# Swaps in a minibinder designed against TabA

The target was the toxin-antitoxin biofilm protein TabA from Bacillaceae.

Target sequence: MILDSYSNLNVYGAINGKIKMALDYIGKNDLSKLEMGRHDIDGDDVFLIIQNYHTKDIQEGVWEAHKKYIDIHYMIDGSELIGFANIDKLKVSQPYDEKDDCWLFSGEGDSITLDKGMFAIFFPQDVHMTSLIVQESKPVKKAVIKVRID

Starting binder: GRKMAELAEELRRLLFWLLRKEKEYESGEKENRELLVKRIREAVEERYSPEEIEEIKEEVERVMDEILEGKDLKEITRRLREKIEELEAAQ

The two are predicted to dock like this:
Amino acid sequence: MILDSYSNLNVYGAINGKIKMALDYIGKNDLSKLEMGRHDIDGDDVFLIIQNYHTKDIQEGVWEAHKKYIDIHYMIDGSELIGFANIDKLKVSQPYDEKDDCWLFSGEGDSITLDKGMFAIFFPQDVHMTSLIVQESKPVKKAVIKVRID
Amino acid sequence: GRKMAELAEELRRLLFWLLRKEKEYESGEKENRELLVKRIREAVEERYSPEEIEEIKEEVERVMDEILEGKDLKEITRRLREKIEELEAAQ
């Protein structure tokens, strides 16, 4: 799992070219002007989803991980708490679903705060629970960039 | 009993799908609501025969109708969680 700020967007491009493409897109575009929903960067290989929602209580949280895509979460406006754990620390609660590229987990993990202008990268071993309240339920605008693993 | 445990498990799958899709549903995209309903229907039909799913079918159809009507997702998920808890307490 990677957690860093906008000023360090260029540090992680060497991991692979699709991650570089995603991080470059964040740096070259004003994401606050994008409408909600899906925007393709490179077809199904790299795309982003603009989301608006209110942060939610941990009791509504869902531990999830992905096999086909890496998640890059960039906070455009607002803040949220994100739970994270290595997949080896949690128990599978729902098996992998290929249609959703998702499997679910139960257990406990650590947390980080994703503030405005920060990004987090979740690889397949990074189980995460997003959209959680920091202090009280508040609106956020967030980009989730999906980067296909080949 | 066995039917209560099976119903609770399927409703929990539905609950987690809704919680994961919350951002798409709250975005107001009508096409996403229709796609979510289609996926829910397919998942239930793949897992259960019609005779085995009558109680599951009723609750799933109620949730699908609420989604298509644009009802507040938080109210839908709260009601569904309460139903699951009732079923689990009856075991």

All structures and binding effects described here are computed predictions, not experimental findings.

## Trial 1: R to N at position 13

R13, in the binder's first helix, lay against target Q94. With N in its place, binding was predicted to go down. The variant could not be placed reliably on the target; asparagine may have been too short to preserve the contact.

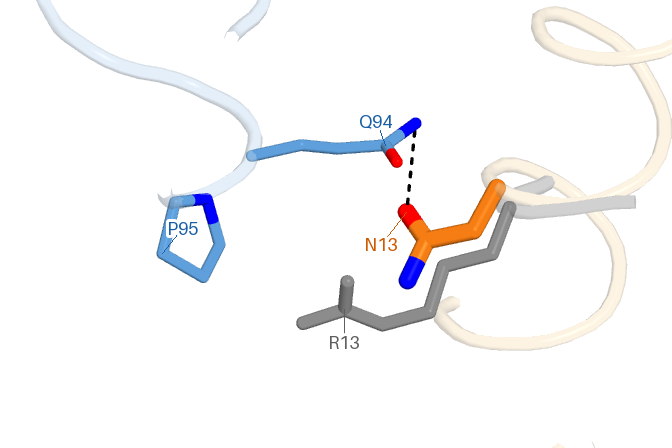
R to N at position 13 near target Q94 and P95, with the old side chain gray, the new one orange and target residues blue. Each close-up shows one of several predicted models, with close polar atoms joined by dashes; the discussion ignores those that don't recur across predictions.

## Trial 2: F to N at position 16, L to F at position 36

Binder F16, in helix 1, rested on target L104, while L36, in helix 2, made no lasting contact. In silico, affinity improved, and the variant became the parent. N16 met both target L104 and Q94, and F36 stayed off the interface. Binder R47 also gained a salt bridge to target D100, though E46 lost one to target K99. A small amide may suit this partly polar patch, but neither swap was tested alone.

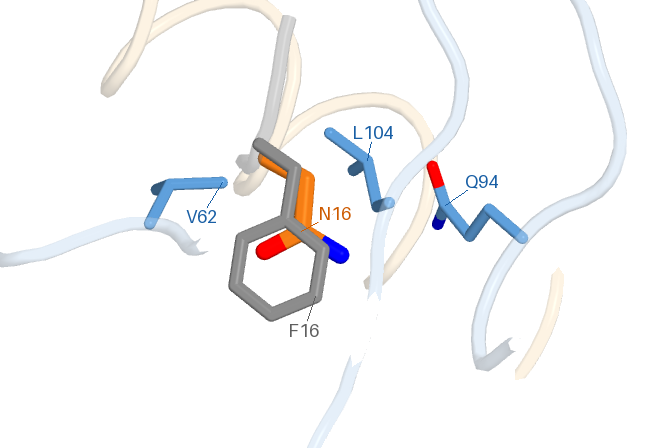
F to N at position 16, with target V62, Q94 and L104.

## Trial 3: E to K at position 31

Binder E31 sat in a loop without a persistent target contact. The variant was modelled as a weaker binder than the parent. K31 made no contact either, but salt bridges from binder K21 to target D100 and binder R47 to target D97 disappeared as other contacts formed. Any effect was presumably indirect.

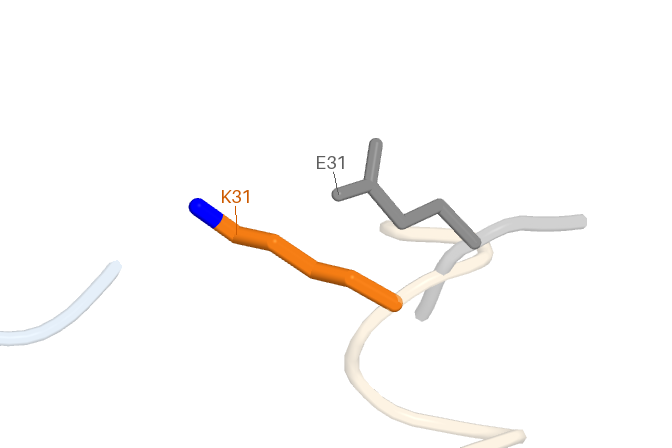
E to K at position 31, with the old binder overlaid on the new pose and no target residue nearby.

## Trial 4: E to W at position 24, R to S at position 81

Binder E24, in helix 1, grazed target M36, and R81, in helix 4, grazed target Q59. With both swaps applied, predicted binding fell sharply. No dependable pose emerged, and the contacts were too slight to explain the loss.

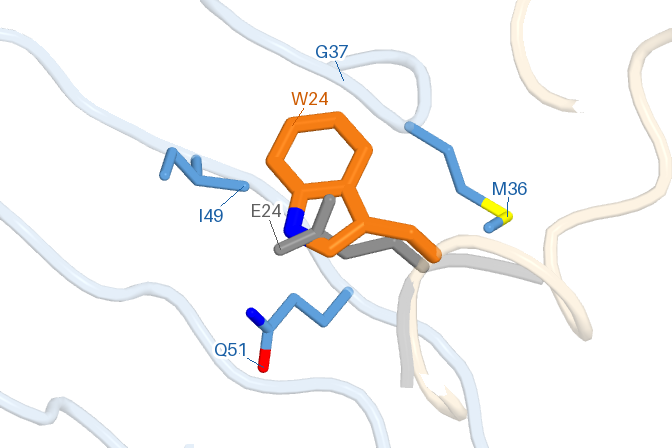
E to W at position 24, with target M36, G37, I49 and Q51.

## Trial 5: K to P at position 23

Binder K23, late in helix 1, lay against target Q51 and Y53 and hydrogen-bonded to target T130. Computed affinity rose above the parent's, and the swap was kept. P23 retained the packing without the hydrogen bond. Binder E26 moved from target M36 onto Y53 and bonded to the target's H54 backbone, while binder K21 and R47 lost salt bridges. Proline usually disrupts helices, but here it may have helped seat the helix end against the target strand.

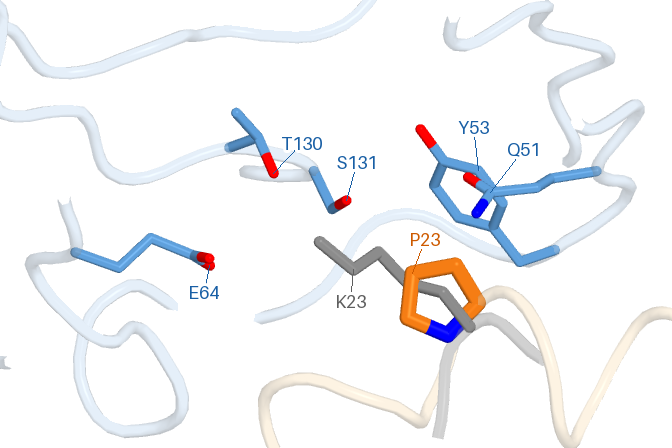
K to P at position 23, with target Q51, Y53, E64, T130 and S131.

## Trial 6: E to L at position 10, E to R at position 82

Neither binder E10, in helix 1, nor E82, in helix 4, engaged the target. The variant was the stronger binder in the model and became the parent. The new residues also stayed clear, but binder K21 and R47 regained salt bridges to target D100 and D97, respectively. Shedding negative charge might have eased the approach to that acidic loop.

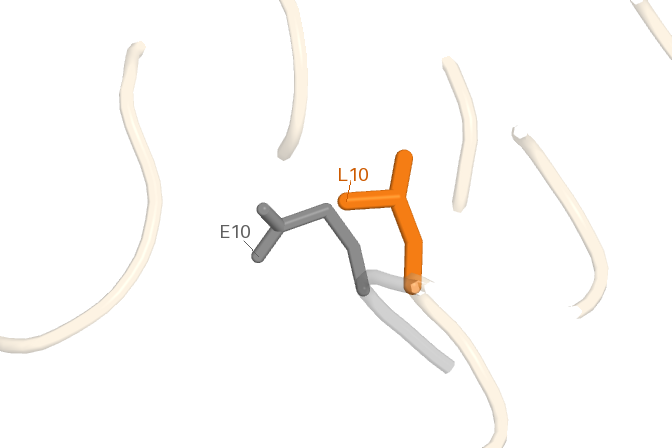
E to L at position 10, with no target residue close enough to draw.

## Trial 7: E to K at position 22, E to Q at position 26

In binder helix 1, E22 brushed target K56, while E26 lay on target Y53 and bonded to the H54 backbone. With these swaps, binding was expected to go down. Neither new residue held a contact, and binder R78 lost its salt bridge to target E60. Losing the E26 anchor, or placing lysine near target K56, could have been responsible.

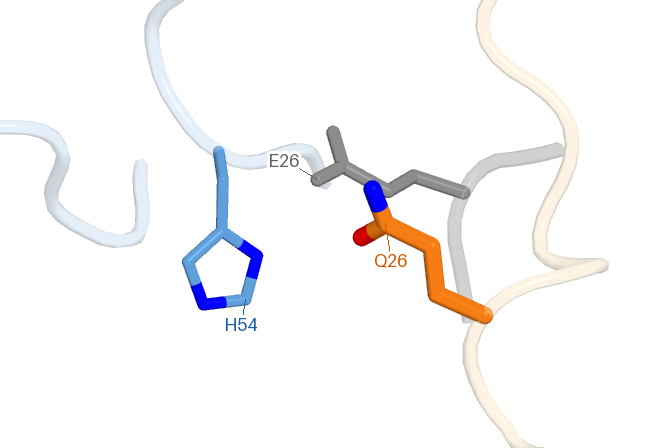
E to Q at position 26 beside target H54, with the old binder overlaid on the new pose.

## Trial 8: K to E at position 30

Binder K30 was a loop residue with no regular target partner. In silico, affinity was on par with the parent's, which was retained. E30 also stayed away from the target, probably explaining why the charge reversal was tolerated.

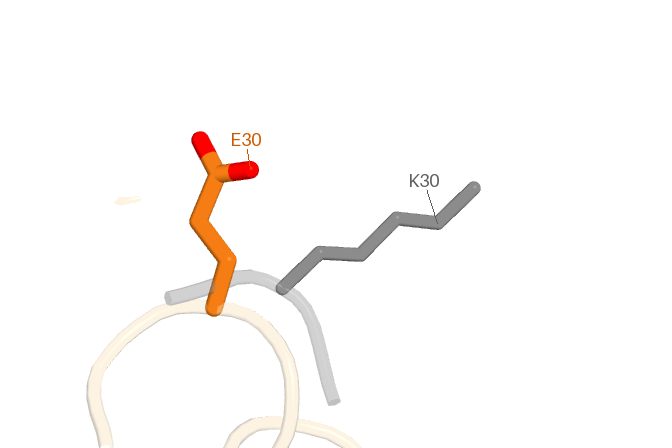
K to E at position 30, with no target residue in range.

## Trial 9: E to L at position 46, R to Q at position 78

Binder E46, in helix 2, leaned on target K99, and R78, in helix 4, formed a salt bridge with target E60. The variant was predicted to be neither stronger nor weaker, so the parent stood. L46 still lay against K99, and Q78 hydrogen-bonded to E60. Neutral side chains apparently sufficed when they kept the same partners.

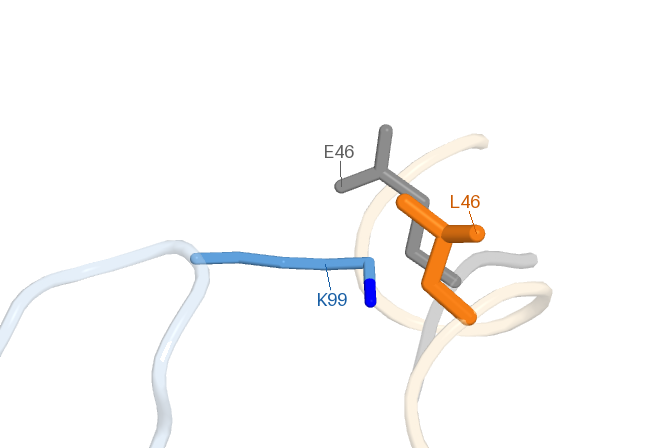
E to L at position 46, with target K99.

## Trial 10: R to T at position 12, L to F at position 19

In binder helix 1, R12 skimmed target Q94, while L19 nestled against target E60 and V62 and made a backbone hydrogen bond to K56. With both replaced, computed binding dropped steeply. The resulting pose was uncertain. Phenylalanine may have crowded the leucine's site, although a role for T12 could not be excluded.

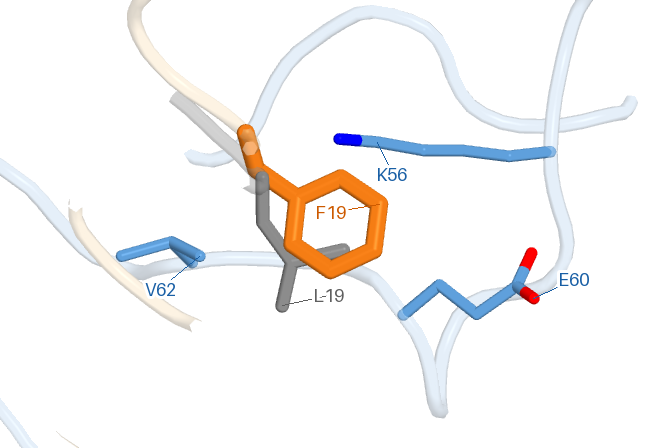
L to F at position 19 with target K56, E60 and V62, the variant overlaid on the earlier design's pose.

## Trial 11: K to L at position 21, N to L at position 32

Binder K21, in helix 1, formed a salt bridge with target D100; loop residue N32 had no partner. Modelled affinity declined far below the parent's. Neither leucine engaged the target. The missing bridge may have contributed, but trial 5 had improved despite losing it, so a disturbed binder loop was also plausible.

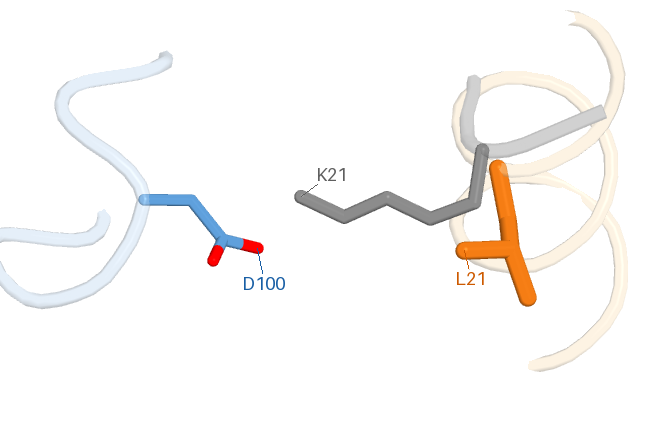
K to L at position 21, with target D100.

## Trial 12: S to D at position 27

Binder S27, at the end of helix 1, lightly touched target M36. The variant was predicted to bind about as well as the parent, which stayed in place. D27 made no lasting contact, suggesting that the light touch had mattered little.

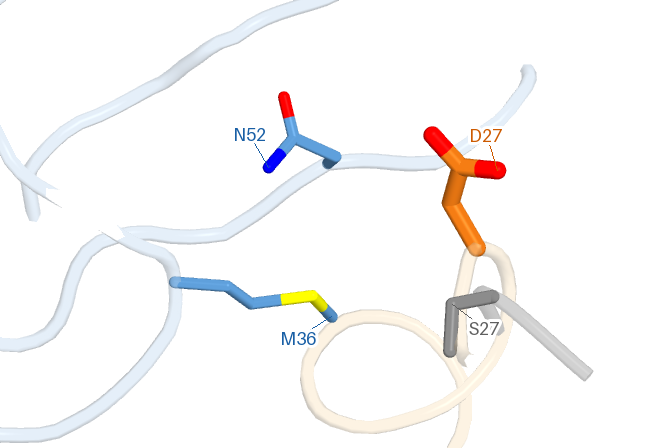
S to D at position 27, with target M36 and N52.

## Trial 13: P to R at position 23

Binder P23 rested on target Y53. With R substituted, predicted binding stayed flat, and proline was retained. R23 lay against target Q51 and Y53 and hydrogen-bonded to Q51 and T130. Those gains may have been offset by its nearness to the positive target K142 and the loss of binder L19's backbone bond to target K56.

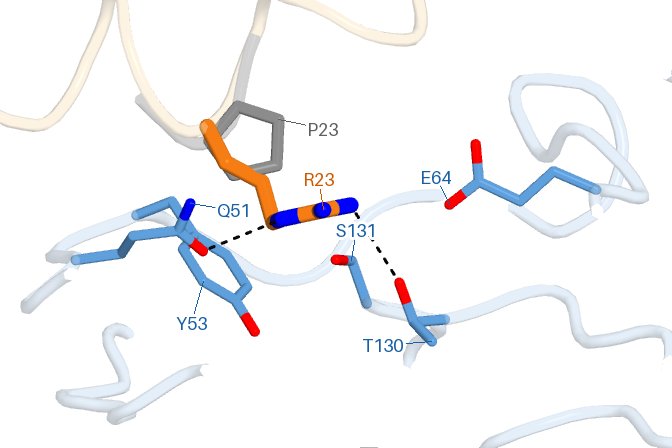
P to R at position 23, with target Q51, Y53, E64, T130 and S131.

## Trial 14: R to F at position 20

Binder R20, in helix 1, lay across target V62 and C102 and formed salt bridges with E64 and D100. In silico, affinity declined relative to the parent. F20 pressed against target E64, D100 and C102, while binder N16 lost touch with target L104. The ring offered packing but no counter-charge for the acids, which probably accounted for the decline.

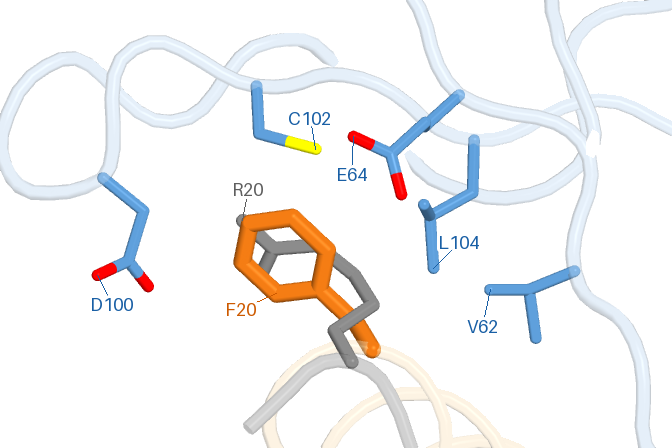
R to F at position 20, with target V62, E64, D100, C102 and L104.

## Trial 15: E to Q at position 24, R to L at position 81

Binder E24 now grazed target Q51, and binder R81 hydrogen-bonded to the target's Q59 backbone. The variant was modelled as a much weaker binder. As in trial 4, no trustworthy pose was obtained. At least one of these charged residues seemed important, perhaps for the binder's own fold, but they were never changed separately.

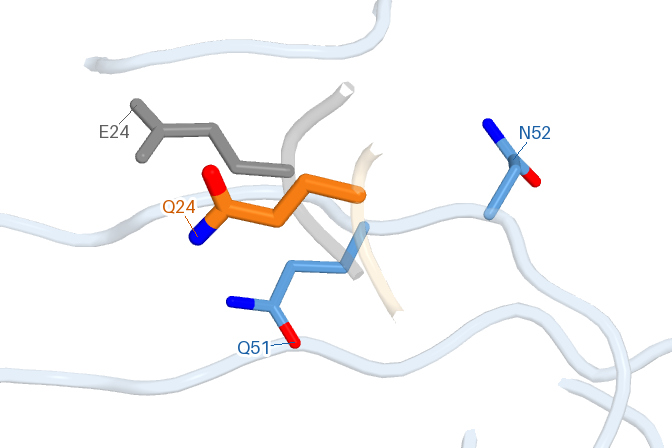
E to Q at position 24, with target Q51 and N52.

## Trial 16: I to V at position 84

Binder I84, in helix 4, lay away from the target. With V in its place, binding was predicted to go up, and the variant became the parent. V84 made no target contact either, so the interface did not explain the gain.

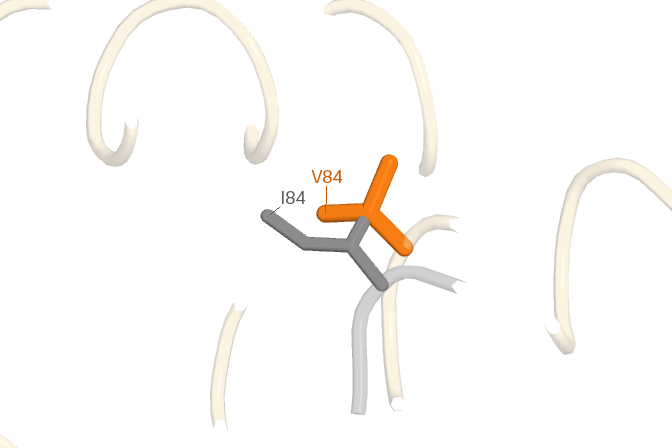
I to V at position 84, with no target residue near enough to show.

## Trial 17: R to K at position 20, K to Y at position 21

Binder R20 covered target V62 and C102 and bridged E64 and D100, while binder K21 also paired with D100. Computed affinity fell below the parent's. K20 kept only target E64 and C102, and Y21 lay against D100 and hydrogen-bonded to it. Losing charge pairing with D100 was a likely cause, though the swaps' shares were unresolved.

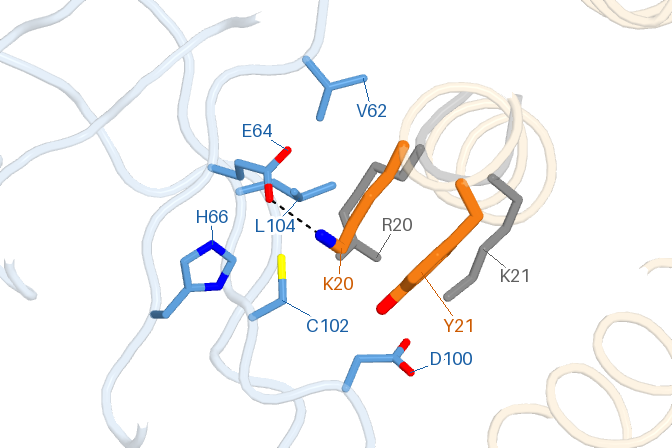
R to K at position 20 and K to Y at position 21, with target V62, E64, H66, D100, C102 and L104.

## The final design

The best design came from trial 16 and was predicted to bind far better than the start, with a confidently modelled interface. It carried L10, N16, P23, F36, R82 and V84, of which only N16 and P23 touched the target.

Final binder: GRKMAELAELLRRLLNWLLRKEPEYESGEKENRELFVKRIREAVEERYSPEEIEEIKEEVERVMDEILEGKDLKEITRRLRRKVEELEAAQ

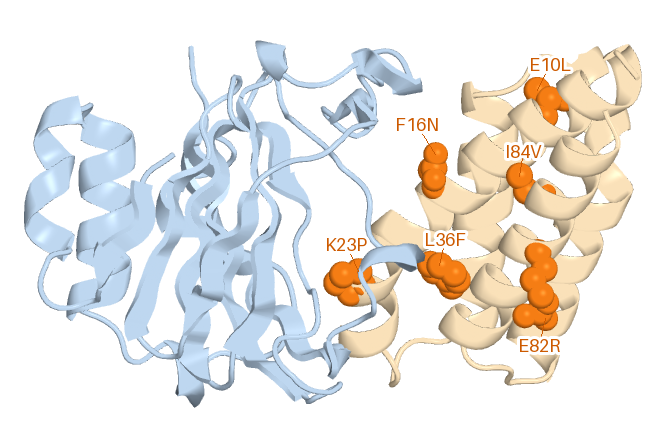
The final complex, with the target pale blue, the binder pale orange and side chains that differ from the start as orange spheres.

## What the predictions favored

Binder helix 1 carried most of the interface. The predictions favored arginine at position 20, able both to pack over target V62 and C102 and to pair with E64 and D100. Binder K21 and R47 added positive charge against the target's acidic D97 and D100 loop, and W17 hydrogen-bonded to D100.

Along the same helix, the favored design placed R13 and a small polar N16 by target Q94, leucine at 19 against target E60 and V62, and P23 and E26 on target Y53, with E26 also bonding to the H54 backbone. Arginine served about as well at 23. Binder positions 27, 30, 46 and 78 tolerated the alternatives tried.

The predictions disfavored asparagine at binder position 13, phenylalanine at 20 and lysine at 31. On the less certain evidence of paired swaps, they also argued against enlarging L19, neutralizing K21 or E26, shortening R20 to lysine, and replacing E24 and R81 together.